Interviewer: What is the target?

Designer: An antibiotic biosynthesis monooxygenase from Actinomycetes, possibly just one domain. The site centres on a loop from Gln83 to Pro90, alongside Tyr91 on a strand and the helical residues Glu67, Gln68, Arg73 and Arg80. Every structure and binding verdict here comes from computation, not experiment.

Interviewer: The target sequence is: MSGEVRVLVHHHAEEPEEIRRAYHEVSSALAGVPGMLGNELLESVAGRPGFVVLSRWRDLRSFLAWEQGAEHRRSTAPLRPYQDRDLPVPYAIYQVSAAY

The starting antibody Fv is: VH: EVQLQQSGPELVQPGASVKISCKTSGYDITDHSMHWVKQSHGKSLEWIGGIYQKVGEISYKQSFKDKATLTVDKSSSTAYMELNSLTSEDSAVYYCATNKEYYWGQGTLVTVSA VL: DILLTQSPAILSVSPGERVSFSCRASQSVLGYLHWFQQRINGSPRLLIEYTDDLASGIPSRFSGSGSGTDFTLTINSVESEDIADYYCQQTAILPQTFGSGTKLEIK

Structure prediction before any mutation:
């Protein structure tokens, strides 16, 4: 648990089903990524509309290795058009500090 | 077609304020963030700040926090930047730019007389 | 603030040559690195978004590559209309920052 990382990337589209379709396409291609523990598509149910793709990683190093690799660019291409460009910072990266 | 039309050139005295307008067409101004950029005399571009209408936030570069004020008027589809307490260091071309495919205005020259 | 260092300051090439522009970031920008063209008396125009995504309406002779801190814009066969200044921009960490630019000259 110590050192695990959570990466949140905000997404928005006029047609939400486009994001769901893109997410399933991307996630089906992510099998076997070293250090990836899983991912989820979160849909806002209150507050600001939109989606978050939450990925879970063994450590920051494994996330950065994947993010900087060519496979990341190819695999995530279907979701990139839907990243929310209208936020001051389009992502958040957290290290797990405690868990129960 | 997205267009950003900025107000014309300004010649002002030190200590004055100026308010630059950026009128948008071809999209809903509240659907995309608006950014302002300074370009001094052929030098690199400097981000001043952005107004993020969808989340109700405004972010400024620290050096512009007390210099610039960003607003948007939805009814006129116009973004504004006000620069206060002008000095010769503020003489530059100022651009507005939308995050909708990064369209830019034509620029507004501000000249602060010495 | 993230410093973007562009090199060289001036590139001078013949038509049809391949040219590359360098942009180095003072820390990782997670691929949120964009490239703009600015012709004389013009406004900046987006060429490449997110490291290597070619912008709409931009000729395929333009491409981007890189990761982390080192990024490259490439024109694989330079044309006379490509005379301009080229800038990189990062949007990963506020404040957003731009590189100092590289001027492309055609012999």
């Amino acid at each position: 648990m110590s050192g695990e990382v959570r990466v949140l990337v905000h997404h928005h589209a006029e047609e939400p089903e486009e994001i769901r379709r893109a997410y399933h396409e991307v996630s089906s291609a992510l099998a076997g990524v070293p250090g990836m523990l899983g991912n989820e598509l979160l849909e806002s149910v209150a507050g600001r509309p939109g989606f978050v793709v939450l990925s879970r990683w063994r450590d920051l190093r494994s996330f950065l290795a994947w993010e900087q690799g060519a496979e990341h660019r190819r695999s995530t291409a279907p979701l990139r058009p839907y990243q929310d460009r209208d936020l001051p910072v389009p992502y958040a990266i957290y290290q797990v500090s405690a868990a129960y | 077609e997205v267009q950003l039309q900025q107000s014309g050139p300004e010649l002002v005295q030190p200590g004055a304020s100026v308010k630059i307008s950026c009128k948008t067409s071809g999209y809903d101004i509240t659907d995309h963030s608006m950014h302002w950029v300074k370009q001094s005399h052929g030098k690199s571009l400097e981000w001043i700040g952005g107004i993020y209408q969808k989340v109700g936030e405004i972010s400024y570069k620290q050096s512009f926090k007390d210099k610039a004020t960003l607003t948007v008027d939805k009814s006129s589809s116009t973004a504004y930047m006000e620069l206060n307490s002008l000095t010769s260091e503020d003489s530059a071309v100022y651009y507005c730019a939308t995050n909708k495919e990064y369209y830019w205005g034509q620029g507004t020259l501000v000249t602060v007389s010495a | 603030d993230i410093l973007l260092t562009q090199s060289p300051a001036i590139l001078s090439v013949s038509p049809g040559e391949r040219v590359s522009f360098s942009c180095r970031a003072s820390q990782s920008v997670l691929g949120y690195l964009h490239w703009f063209q600015q012709r004389i008396n013009g406004s900046p125009r987006l060429l490449i978004e997110y490291t290597d995504d070619l912008a709409s309406g931009i000729p395929s002779r333009f491409s981007g590559s890189g990761s982390g801190t080192d990024f490259t814009l490439t024109i694989n066969s330079v044309e006379s209309e490509d005379i301009a200044d080229y800038y990189c921009q990062q949007t990963a960490i506020l404040p957003q920052t731009f590189g100092s630019g590289t001027k492309l000259e055609i012999k």

Designer: Numbering runs sequentially along each chain. H: and L: mark the antibody's heavy and light chains, and unprefixed residues are the target's.

Interviewer: The first step pairs H:N99D with L:D52W. What do the original residues touch?

Designer: H:Asn99, in CDR-H3, rests against Arg85 and hydrogen-bonds to its backbone, while L:Asp52, in CDR-L2, forms a salt bridge with Arg73. The pair is predicted to be severely damaging. No reliable pose emerges, so the cause is unclear.

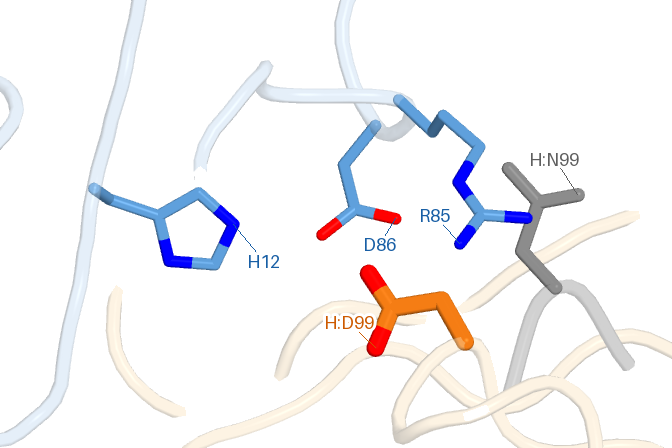
H:N99D near target Arg85 and Asp86, with the old side chain gray, the new one orange and target residues blue. Each close-up shows one of several predicted models, with close polar atoms joined by dashes; the text goes by what most predictions agree on, which may be fewer bonds.

Interviewer: What about L:L30W with L:D52Y?

Designer: L:Leu30, in CDR-L1, lies against Glu67 and Tyr91, and L:Asp52 pairs with Arg73. This step is predicted to impair binding. The placement is uncertain, though two bulky rings may crowd the interface.

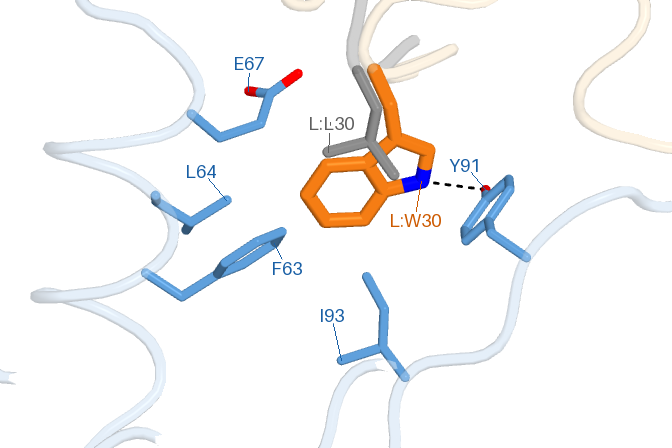
L:L30W beside target Leu64, Glu67 and Tyr91.

Interviewer: And swapping CDR-L3 neighbours, L:I93L and L:L94I?

Designer: L:Ile93 grazes Tyr91, and L:Leu94 sits on Pro88 and Val89. The swap is predicted to be damaging, with no dependable pose. Both stay hydrophobic, so branching may matter.

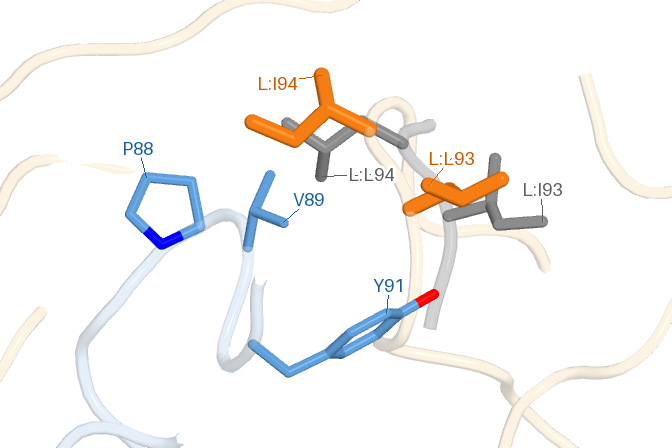
L:I93L and L:L94I with target Pro88, Val89 and Tyr91.

Interviewer: Next come H:Y52F and H:Y102K.

Designer: H:Tyr52, in CDR-H2, covers Asp86, Leu87 and Pro88, while H:Tyr102 has no stable contact. Together they are predicted to improve binding, giving a new incumbent, our best design so far. H:Phe52 keeps Leu87 and Pro88, and H:Val55 also reaches Pro88, although salt bridges to Arg80 and Arg85 disappear. A plain ring may suit that nonpolar patch, but H:Lys102 could contribute even without steady contact.

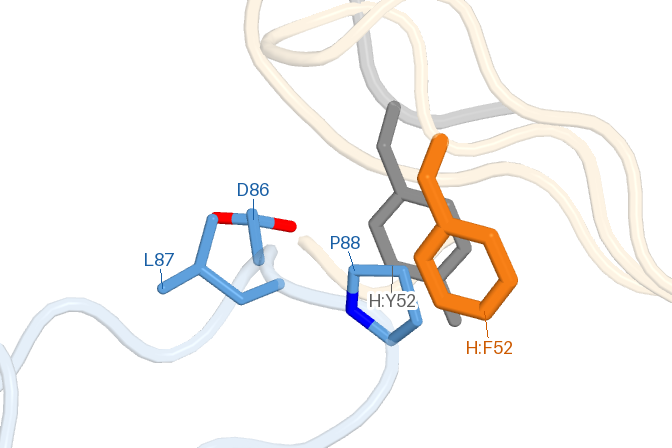
H:Y52F with target Asp86, Leu87 and Pro88.

Interviewer: What does H:S33T do alone?

Designer: H:Ser33, in CDR-H1, hydrogen-bonds to Asp86 through both backbone and side chain. Threonine is predicted to impair binding sharply, leaving no trustworthy pose. It retains the hydroxyl, so its extra methyl probably lacks room.

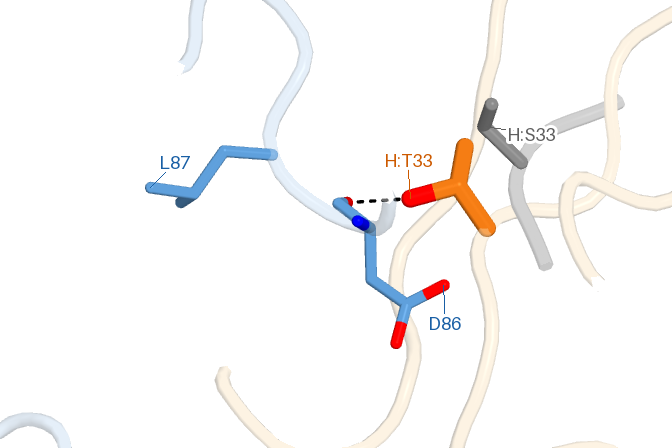
H:S33T near target Asp86 and Leu87.

Interviewer: And the reversal H:F52Y, together with L:D52S?

Designer: H:Phe52 contacts Leu87 and Pro88, and L:Asp52 leans on Arg73 in a salt bridge. This combination is predicted to be highly damaging. Without a credible pose, neither mutation can be singled out.

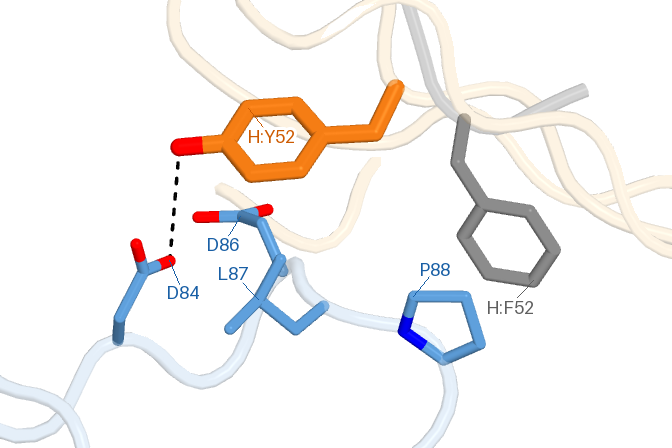
H:F52Y with target Asp86, Leu87 and Pro88.

Interviewer: How about H:S33F with H:F52M?

Designer: Those replace the serine bonded to Asp86 and the ring on Leu87 and Pro88. The change is predicted to impair binding. H:Phe33 reaches Pro88 but loses the Asp86 bonds, and H:Met52 only skims the loop. New salt bridges to Arg85 apparently cannot compensate.

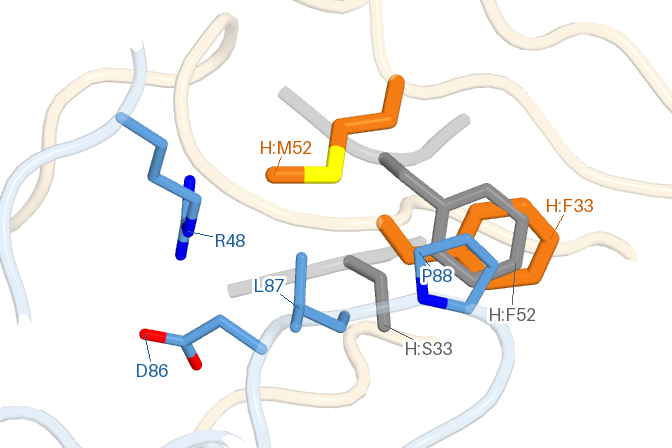
H:S33F and H:F52M with target Asp86, Leu87 and Pro88.

Interviewer: Then H:E57D and L:A92L?

Designer: H:Glu57, in CDR-H2, brushes Pro88, and L:Ala92, in CDR-L3, nestles against Tyr91. The step is predicted to be very damaging. No convincing pose results, though leucine might be too large beside Tyr91.

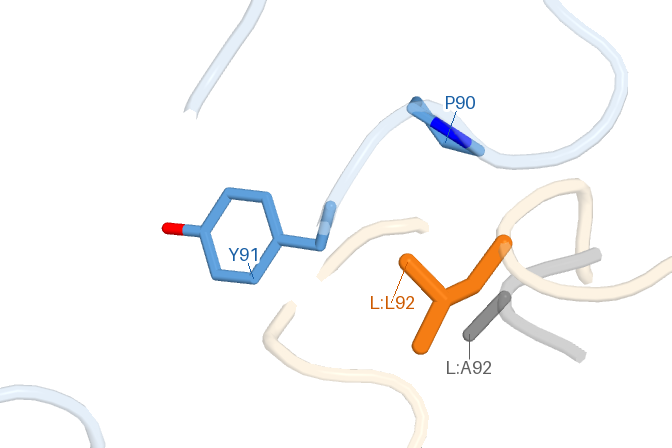
L:A92L beside target Pro90 and Tyr91.

Interviewer: What happens with H:K100G and L:S28V?

Designer: H:Lys100, in CDR-H3, has no lasting contact, and L:Ser28, in CDR-L1, lightly touches Leu64, Glu67 and Tyr91. These mutations are predicted to be advantageous and enter the incumbent. H:Gly100 makes a backbone hydrogen bond to Arg85, and L:Glu49 regains its salt bridge there, while H:Asn99 loses its bonds. L:Val28 merely grazes Gln68. Removing a positive charge near Arg85 plausibly helps, though the mutations are not separated.

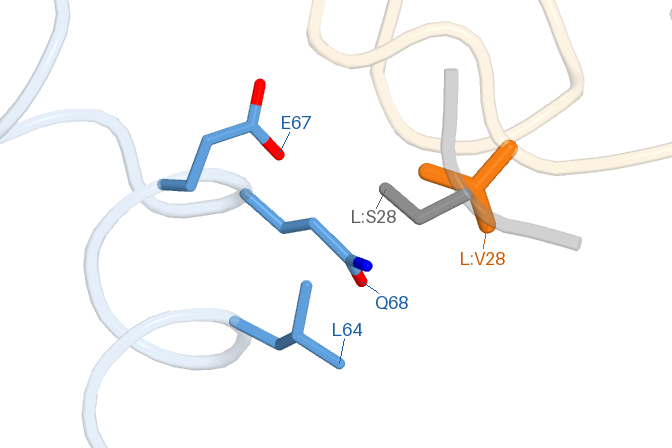
L:S28V with target Leu64, Glu67 and Gln68.

Interviewer: Now L:Y50F with L:L94F.

Designer: L:Tyr50, in CDR-L2, lies against Arg80, Gln83 and Arg85, its backbone bonding to Arg73. L:Leu94 rests on Pro88. The pair is predicted to impair binding. L:Phe50 preserves those contacts, but L:Phe94 hardly reaches Pro88, suggesting a poorer fit there.

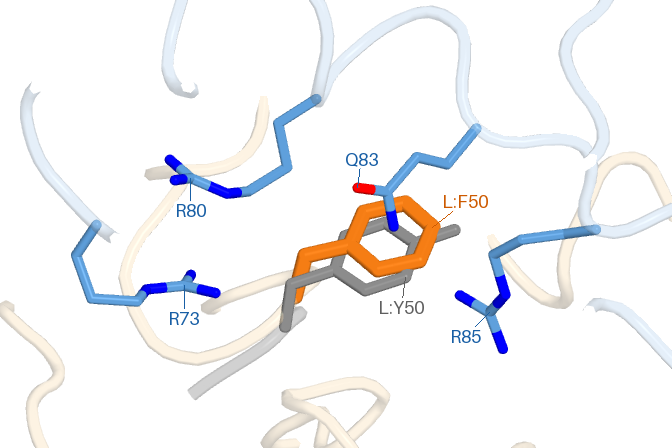
L:Y50F among target Arg73, Arg80, Gln83 and Arg85.

Interviewer: And L:Y50L with L:D53K?

Designer: That changes the same tyrosine, plus L:Asp53, which forms a salt bridge with Arg80. The result is predicted to be strongly damaging. L:Leu50 keeps the tyrosine's partners, but L:Lys53 shifts to Pro81, and H:Phe52 slips off Leu87 and Pro88. Reversing a charge among arginines is a likely liability.

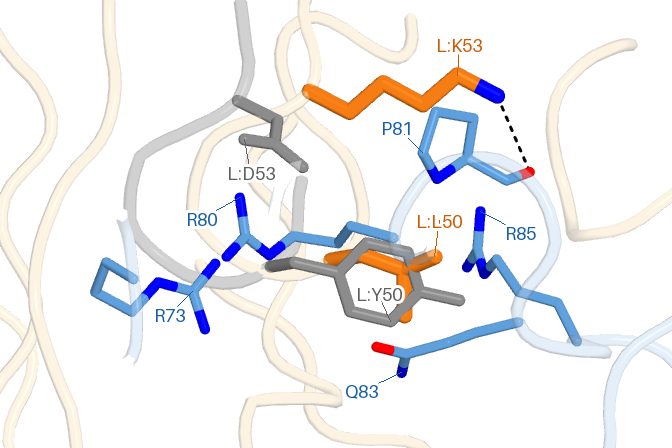
L:Y50L and L:D53K with target Arg80, Pro81 and Arg85.

Interviewer: What of H:D31H and L:L94W?

Designer: H:Asp31, in CDR-H1, just brushes Asp86, and L:Leu94 sits on Pro88. This step is predicted to impair binding greatly. H:His31 remains marginal, L:Trp94 only skims Pro88 and Val89, and H:Val55 leaves Pro88. Leucine's shape may fit best, though every replacement has come with another mutation.

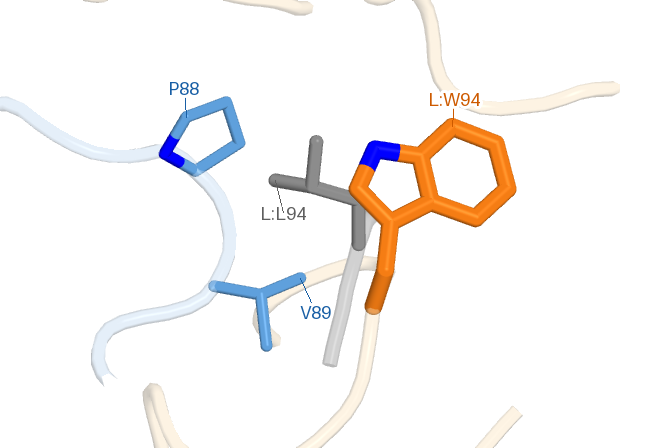
L:L94W near target Pro88 and Val89.

Interviewer: Next, H:S33A and L:Q96Y.

Designer: H:Ser33 touches and hydrogen-bonds to Asp86, while L:Gln96, in CDR-L3, makes no consistent contact. The combination is predicted to improve binding and becomes the incumbent. H:Ala33 keeps the backbone bond, and L:Tyr96 meets Pro88 and hydrogen-bonds to its backbone. Tyrosine may supply useful reach, while H:33 seems to need smallness more than a hydroxyl.

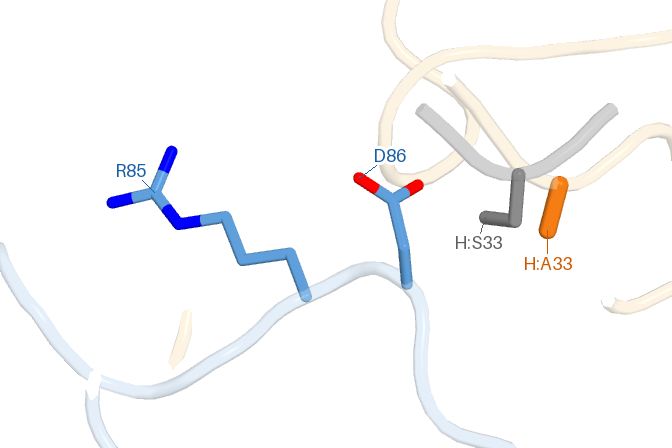
H:S33A with target Arg85 and Asp86.

Interviewer: And H:E57Q by itself?

Designer: H:Glu57 has only a glancing contact with Pro88. Neutralising it is predicted to be damaging. H:Gln57 settles onto Pro88, but H:Phe52 loses that residue, and L:Tyr32 drops a hydrogen bond to Gln83. The new contact may come at the expense of better ones.

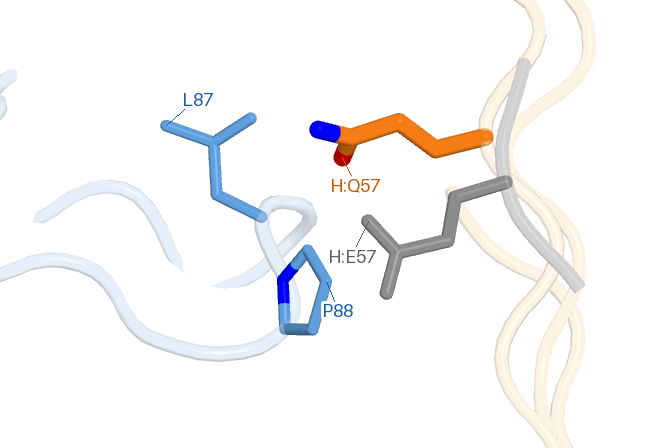
H:E57Q near target Leu87 and Pro88.

Interviewer: What about L:T51V?

Designer: L:Thr51, in CDR-L2, makes only faint contact with Arg73. Valine is predicted to be advantageous, so the incumbent takes it. It presses against Arg73, and H:Lys54 gains contact with Asp84. Exchanging a hydroxyl for a methyl probably suits the arginine's hydrocarbon stem.

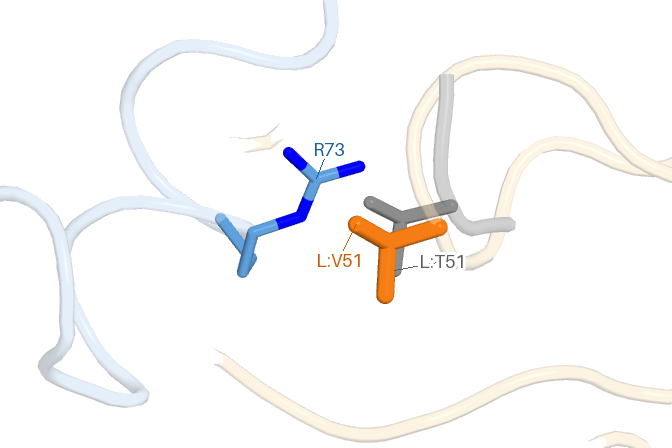
L:T51V beside target Arg73.

Interviewer: And H:N99P with L:D52S?

Designer: H:Asn99 now has no steady partner, while L:Asp52 forms salt bridges with Arg73 and Arg80. The pair is predicted to improve binding and is kept. H:Pro99 fits against Arg85 and Asp86, and L:Ser52 hydrogen-bonds to Arg73. Proline may also stiffen CDR-H3. Since L:D52S earlier belonged to a losing pair, its effect may depend on context, or proline may offset a cost.

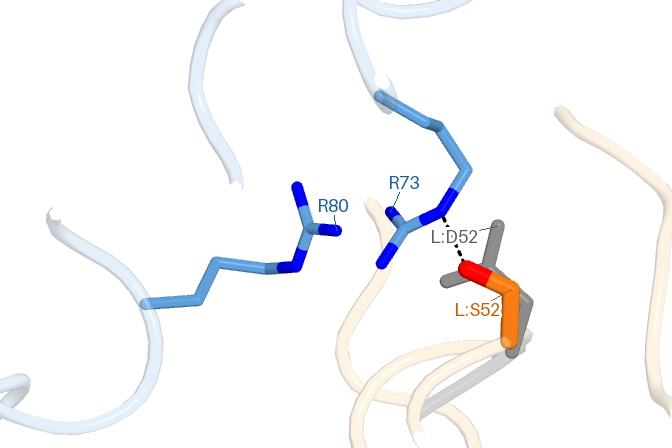
L:D52S with target Arg73 and Arg80.

Interviewer: Which design comes out best overall?

Designer: That last one, with a confidently modelled interface and far better predicted binding than the start. It carries H:S33A, H:Y52F, H:N99P, H:K100G, H:Y102K, L:S28V, L:T51V, L:D52S and L:Q96Y.

Its sequence is: VH: EVQLQQSGPELVQPGASVKISCKTSGYDITDHAMHWVKQSHGKSLEWIGGIFQKVGEISYKQSFKDKATLTVDKSSSTAYMELNSLTSEDSAVYYCATPGEKYWGQGTLVTVSA VL: DILLTQSPAILSVSPGERVSFSCRASQVVLGYLHWFQQRINGSPRLLIEYVSDLASGIPSRFSGSGSGTDFTLTINSVESEDIADYYCQQTAILPYTFGSGTKLEIK

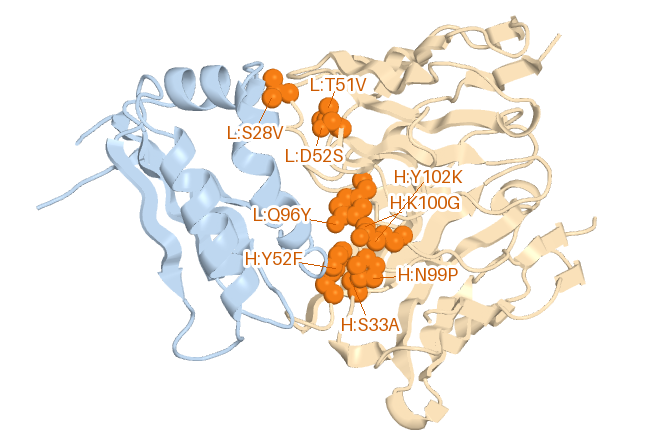
The whole final complex, with the target pale blue, the binder pale orange and side chains that differ from the start as orange spheres.

Interviewer: So what does this target want from a binder?

Designer: The predictions favor a close fit around its loop. Asp86 takes hydrogen bonds from H:His32 and the backbone of a small residue at H:33, with H:Pro99 alongside. Leu87 and Pro88 suit phenylalanine at H:52, and tyrosine at L:96 reaches the Pro88 backbone. Tyr91 is held by L:Leu30, L:Tyr32 and the backbone of L:Ala92.

For charged residues, the models favor L:Glu49 opposite Arg85, L:Asp53 opposite Arg80 and H:Lys54 opposite Asp84. Arg73 accepts the backbone of L:Tyr50, valine at L:51 and a small polar group at L:52.

They disfavor threonine at H:33 and glutamine at H:57. More tentatively, because the evidence comes from pairs, they argue against phenylalanine at H:33, bulky rings at L:30, L:52 or L:94, enlarging L:Ala92, and lysine at L:53. H:Lys102 also ends up near Arg85, a possible repulsion that remains in the best design.